User: The target is the RNA-binding protein KhpA from the Patescibacteria group: MKQLIEYIVSNIVNHPENVQVTEESTDDKDLTKYLIKVDPEDVGRVIGKQGKVIKSIRQIVRIASIQKGTRAIVDLLEEGSLVEAPTTETV
The starting binder is a nanobody, numbered sequentially along its chain: QVQLQESGGGLVQPGGSLRLSCAASGFTLRDFHMSWVRQAPGEGREWVSTIFGRGDSTYYADSVEGRFTIARDNVKNTLYLLMDSLKSDDTAVYYCAREVIRRSEIVPKYWGQGTQVTVSS
How does it sit on the target?

Model: It has no reliable placement. All structures and outcomes here come from prediction, and none is measured. Each step makes replacements in the incumbent, the best binder so far, and is compared with it.

User: Do phenylalanine 52 to methionine and serine 104 to proline improve complementarity?

Model: No, predicted binding worsens. These positions lie in the binding loops CDR2 and CDR3, but neither version settles on the target, so contacts cannot explain the decline.

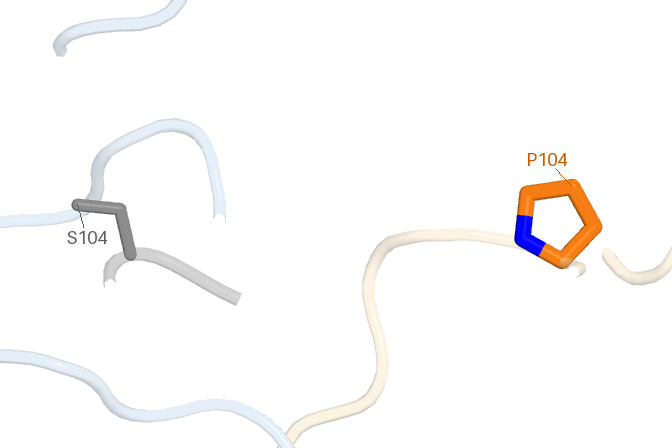
Serine 104 to proline, old binder overlaid on the new pose, with the old side chain gray, the new orange, and target residues, otherwise blue, too distant to draw. Only one of the repeated predictions is pictured each time, with dashes for its possible hydrogen bonds; the text follows the consensus of the predictions, so the two can differ.

User: Does serine 104 to asparagine improve recognition?

Model: No, predicted recognition is about the same. The side chain stays polar, and the placement remains uncertain.

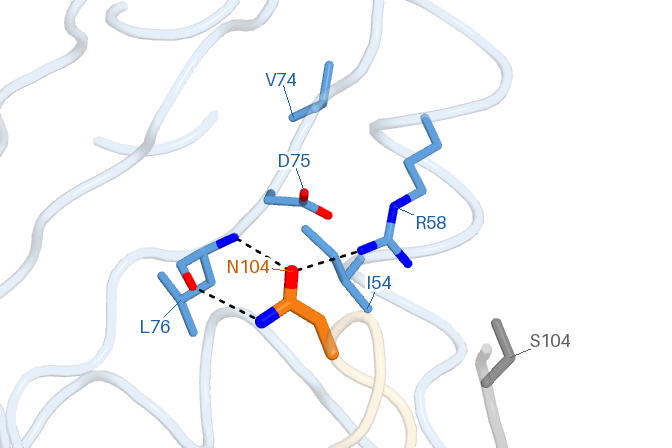
Serine 104 to asparagine near target Ile54, Val74 and Leu76, old binder overlaid on the new pose.

User: Do glycine 55 to threonine, tyrosine 59 to phenylalanine and arginine 102 to asparagine reduce binding?

Model: Yes, they reduce predicted binding. CDR2 gains a branched side chain and loses a ring hydroxyl, while CDR3 loses a charge. Without a dependable pose, the cause stays open.

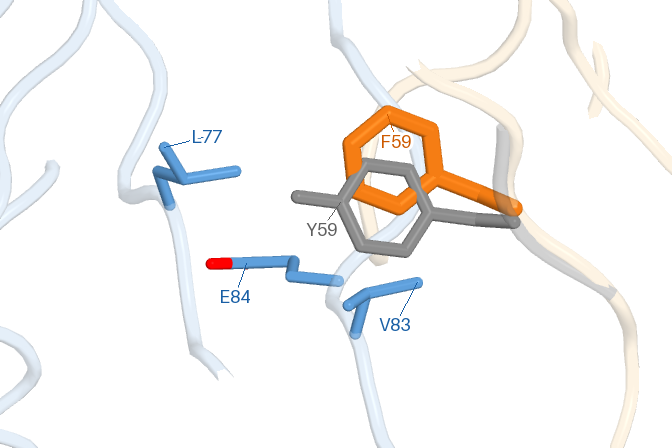
Tyrosine 59 to phenylalanine near target Leu77, Val83 and Glu84, old binder overlaid on the new pose.

User: Does glycine 55 to serine improve the fit?

Model: No, modelled binding worsens. Serine restricts the backbone more than glycine, but there is no trustworthy interface to interpret.

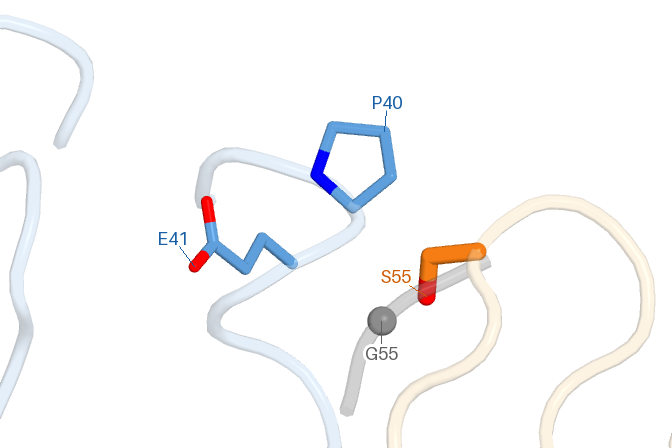
Glycine 55 to serine near target Pro40 and Glu41.

User: Does isoleucine 106 to leucine confer improved recognition?

Model: Yes, predicted recognition improves greatly, and this becomes the incumbent. The binder now has a defined pose, yet its Leu106 makes no consistent target contact. Moving the side chain's branch point may help shape CDR3.

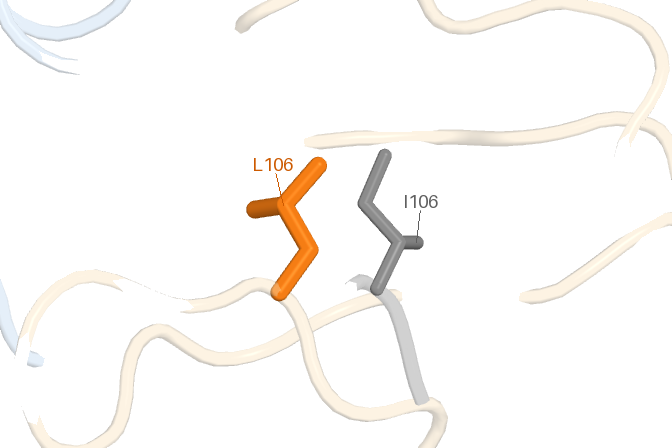
Isoleucine 106 to leucine, with no target residue close enough to draw.

User: Do glycine 55 to serine and serine 57 to leucine reduce binding?

Model: No, they increase predicted binding, and both carry forward. Where the binder's Gly55 grazes target Glu41, serine rests against it and hydrogen-bonds to its backbone. Leucine extends position 57's packing from target Gly44 to Arg45, although binder Phe52 leaves target Ile47. The pair may cover this helix better, but neither earns sole credit, and serine alone hurts the starting design.

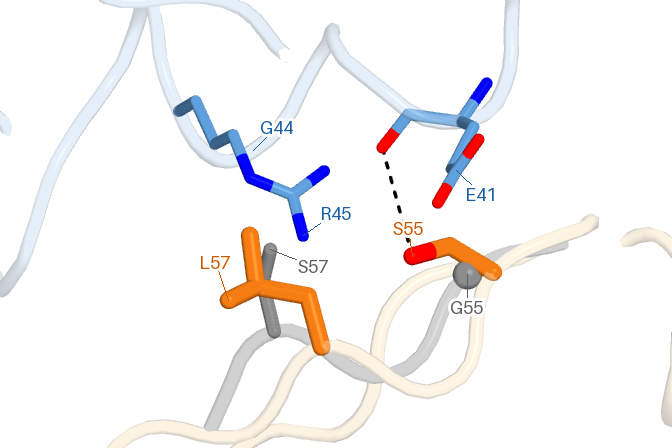
Serine 57 to leucine and glycine 55 to serine near target Glu41, Gly44 and Arg45.

User: Do tyrosine 59 to tryptophan, lysine 109 to tyrosine and tyrosine 110 to lysine improve complementarity?

Model: No, computed binding worsens. Tryptophan reaches target Ile47 but lacks tyrosine's hydrogen bond to the target's Gly44 backbone. Binder position 109 trades its salt bridge with target Glu84 for packing against Pro86 and Thr87, while 110 stays unengaged. The pose shifts and other packing is lost, so blame is unclear.

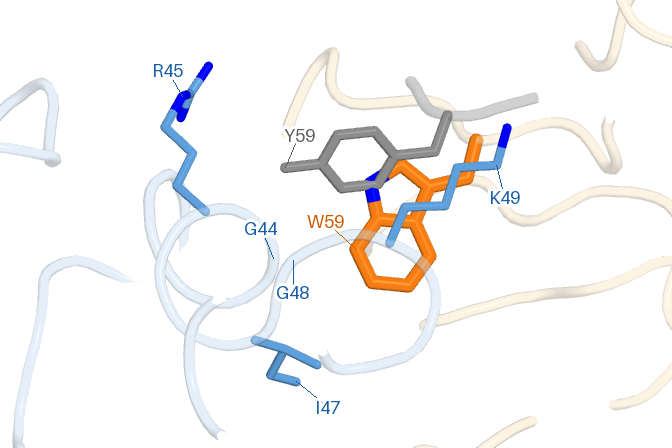
Tyrosine 59 to tryptophan near target Gly44, Ile47, Gly48 and Lys49.

User: Does aspartate 31 to arginine improve recognition?

Model: No, predicted recognition is essentially unaffected. This CDR1 aspartate only brushes target Leu82, and arginine finds no lasting partner, suggesting a peripheral position.

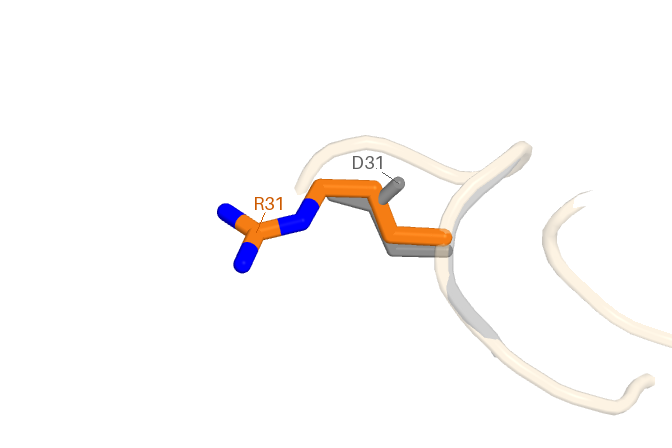
Aspartate 31 to arginine, with no target residue close enough to draw.

User: Do arginine 54 to glutamine, arginine 102 to isoleucine and lysine 109 to isoleucine reduce binding?

Model: No, predicted binding holds, and the incumbent stays. Glutamine preserves the packing against target Pro40. Binder position 102 lets go of target Ala85 and Pro86, while 109 exchanges its salt bridge for contact with that proline. These positive charges appear dispensable in this combination.

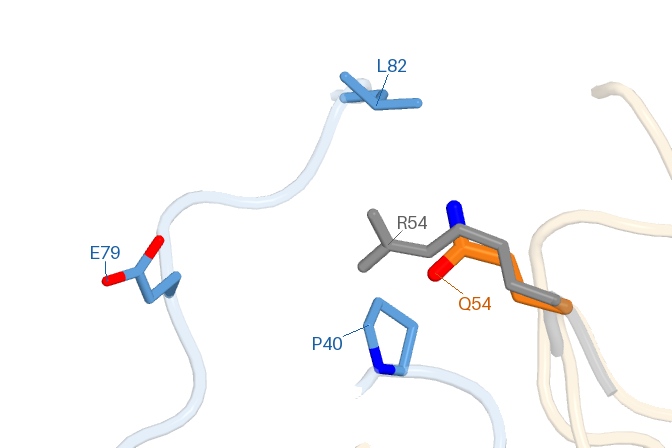
Arginine 54 to glutamine near target Pro40, Glu79 and Leu82.

User: Do tyrosine 59 to arginine and proline 108 to tyrosine improve the fit?

Model: No, predicted binding worsens sharply, and the placement becomes unreliable. The binder loses a ring lying against target Gly48 and Lys49, and a proline that lacks steady contacts but may brace CDR3. Either could matter.

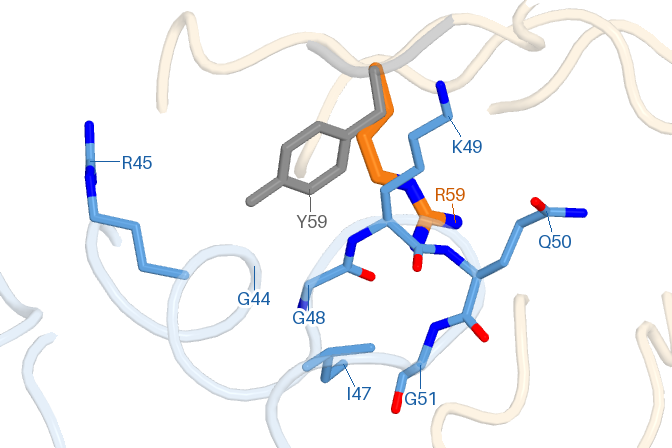
Tyrosine 59 to arginine near target Gly44, Gly48 and Lys49, variant overlaid on the earlier pose.

User: Do aspartate 31 to lysine and serine 55 to histidine improve recognition?

Model: No, modelled recognition is far worse. Lysine merely skims target Leu82 and Glu84. Histidine still meets target Glu41 but lacks serine's hydrogen bond, and binder Arg54 leaves target Pro40 as the pose moves. A new salt bridge from binder Glu105 to target Arg58 apparently cannot compensate.

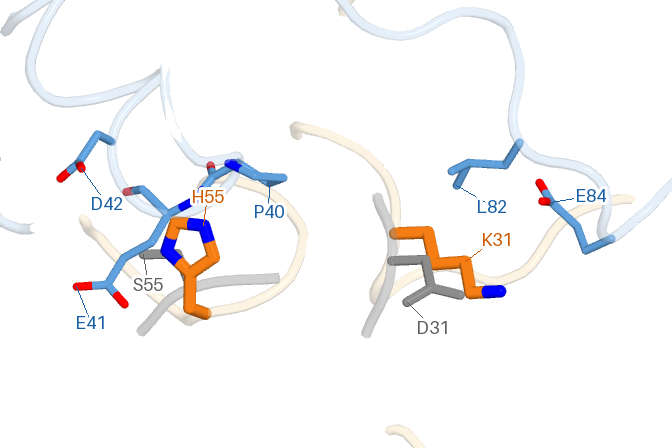
Serine 55 to histidine and aspartate 31 to lysine near target Glu41, Leu82 and Glu84.

User: Does serine 104 to phenylalanine reduce binding?

Model: Yes, it reduces predicted binding. Serine hydrogen-bonds to target Arg58, Asp75 and the Leu76 backbone. Phenylalanine lies against the same patch, but its ring cannot make those bonds, which probably makes its bulk a poor match.

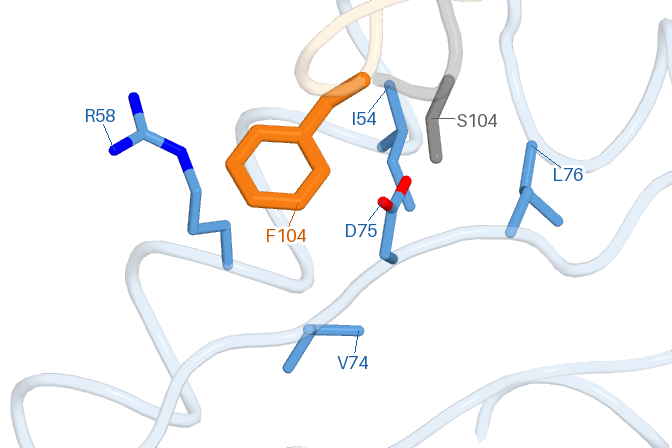
Serine 104 to phenylalanine near target Ile54, Arg58, Asp75 and Leu76.

User: Do histidine 33 to arginine, phenylalanine 52 to threonine and serine 55 to tyrosine improve complementarity?

Model: No, computed binding is much worse, with no dependable pose. The replacements remove the ring against target Gly44 and the serine bonded to target Glu41, and alter a light CDR1 contact with target Val43 and Leu82. Their effects cannot be separated.

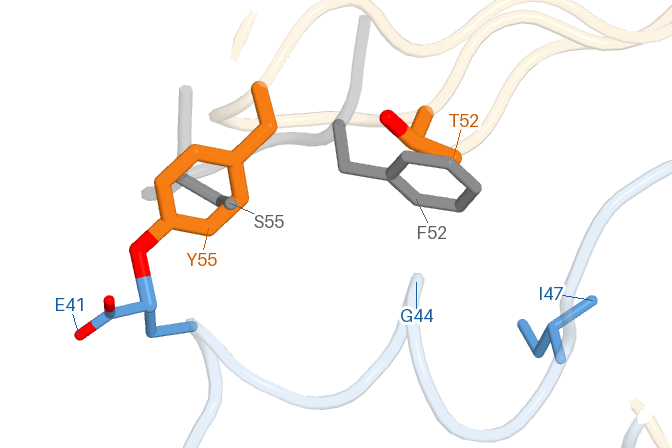
Serine 55 to tyrosine and phenylalanine 52 to threonine near target Glu41, Gly44 and Ile47.

User: Does arginine 102 to glycine confer improved recognition?

Model: No, predicted recognition worsens. The hydrogen bond to the target's Ala85 backbone and packing against its Pro86 disappear, and the pose shifts. Isoleucine, in the earlier combination, loses these too without a net penalty, so glycine's flexibility may be the problem.

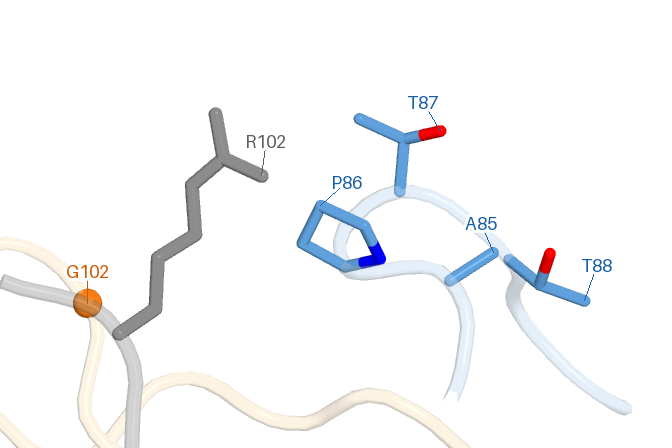
Arginine 102 to glycine near target Ala85 and Pro86.

User: Does glycine 53 to tryptophan reduce binding?

Model: Yes, predicted binding falls steeply. Glycine scarcely reaches target Pro40, while tryptophan presses against it and target Leu82. However, binder Arg54 and Ser55 lose their hold on target Pro40 and Glu41, suggesting that the large ring displaces its neighbours.

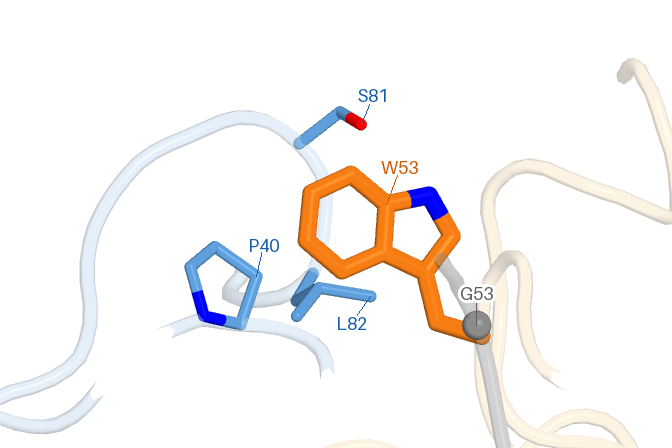
Glycine 53 to tryptophan near target Pro40, Ser81 and Leu82.

User: Does lysine 109 to aspartate improve the fit?

Model: No, predicted binding is about unchanged. Reversing the charge removes the salt bridge to target Glu84, and binder Ser55 loses its hydrogen bond too. Neither interaction seems essential.

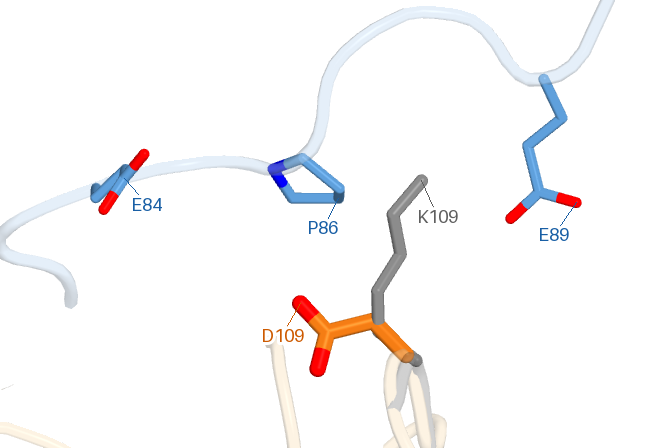
Lysine 109 to aspartate near target Glu84, Pro86 and Glu89.

User: Do isoleucine 101 to valine and serine 104 to glycine improve recognition?

Model: No, computed recognition stays level. The shorter valine keeps target Ile47 but loses Glu78, and glycine gives up serine's hydrogen bonds as the pose shifts. The contacts do not explain this tolerance.

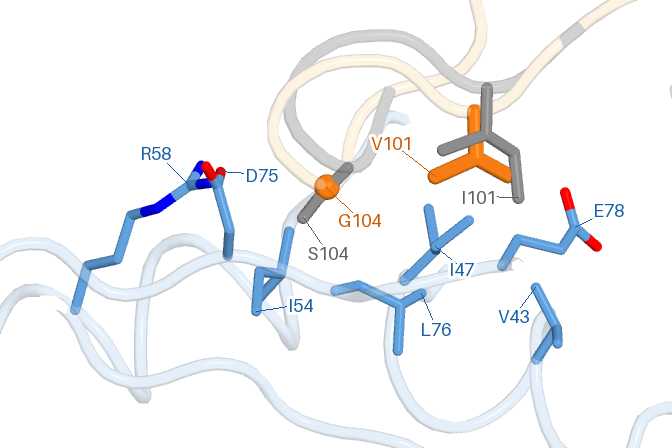
Serine 104 to glycine and isoleucine 101 to valine near target Ile47, Ile54, Leu76 and Glu78.

User: Do phenylalanine 32 to leucine and tyrosine 59 to phenylalanine reduce binding?

Model: Yes, they greatly reduce predicted binding. Binder position 32 loses its packing against target Leu82. Phenylalanine at 59 still covers target Gly48 and Lys49 but has no hydroxyl for the target's Gly44 backbone. The pose moves, and either loss could be responsible.

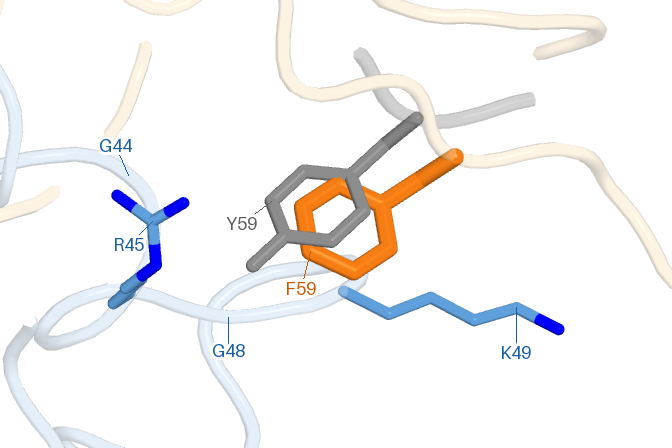
Tyrosine 59 to phenylalanine near target Gly44, Gly48 and Lys49.

User: Do isoleucine 101 to leucine, serine 104 to asparagine and lysine 109 to asparagine improve complementarity?

Model: Yes, predicted binding improves, making this the incumbent. Binder Leu101 keeps target Ile47 and trades Glu78 for Leu76. Binder Asn104 gives up serine's bonds to target Arg58 and Asp75 but bonds to the backbone of target Val74 and Leu76, plausibly because an amide suits an exposed strand. Binder Asn109 has no stable partner. Elsewhere, binder His33 bonds to target Glu78, and binder Leu106 meets target Ile47. No single replacement can be credited.

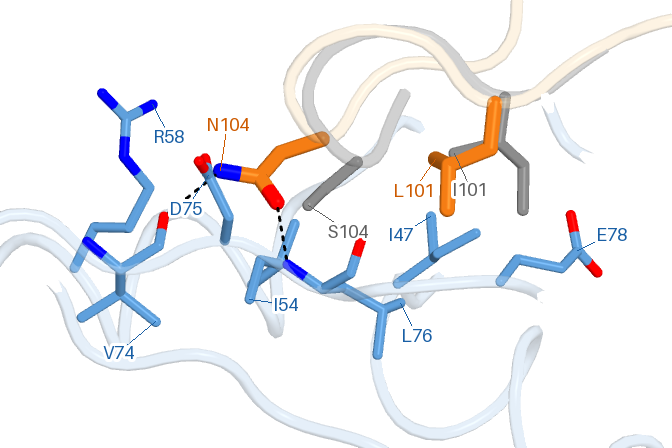
Serine 104 to asparagine and isoleucine 101 to leucine near target Ile47, Val74 and Leu76.

User: Which design is best overall?

Model: This incumbent, with a confidently modelled interface and far better predicted binding than the start. It carries Ser55, Leu57, Leu101, Asn104, Leu106 and Asn109: QVQLQESGGGLVQPGGSLRLSCAASGFTLRDFHMSWVRQAPGEGREWVSTIFGRSDLTYYADSVEGRFTIARDNVKNTLYLLMDSLKSDDTAVYYCAREVLRRNELVPNYWGQGTQVTVSS

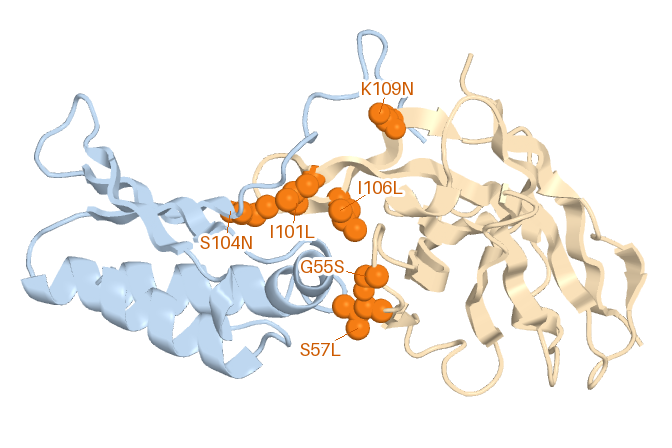
The whole complex, target pale blue and binder pale orange, with side chains differing from the start as orange spheres.

User: What does this target want from a binder?

Model: The predictions favor a CDR2 fitted closely along target Pro40 to Lys49, with glycine at binder position 53, serine at 55 paired with leucine at 57, phenylalanine at 52, and tyrosine at 59 offering both ring and hydroxyl. The binder's framework holds target Lys49 through Trp47 packing, a Tyr60 backbone hydrogen bond, and salt bridges from Asp62 and Glu65.

In CDR3, they favor leucines at 101 and especially 106 beside target Ile47, and a compact residue at 104, with asparagine bonding to the target's strand. Charge at 109 seems optional. They disfavor aromatic bulk at 53 or 104, glycine at 102 and, judging only from combined replacements, rings at 55 or losing the binder's Tyr59.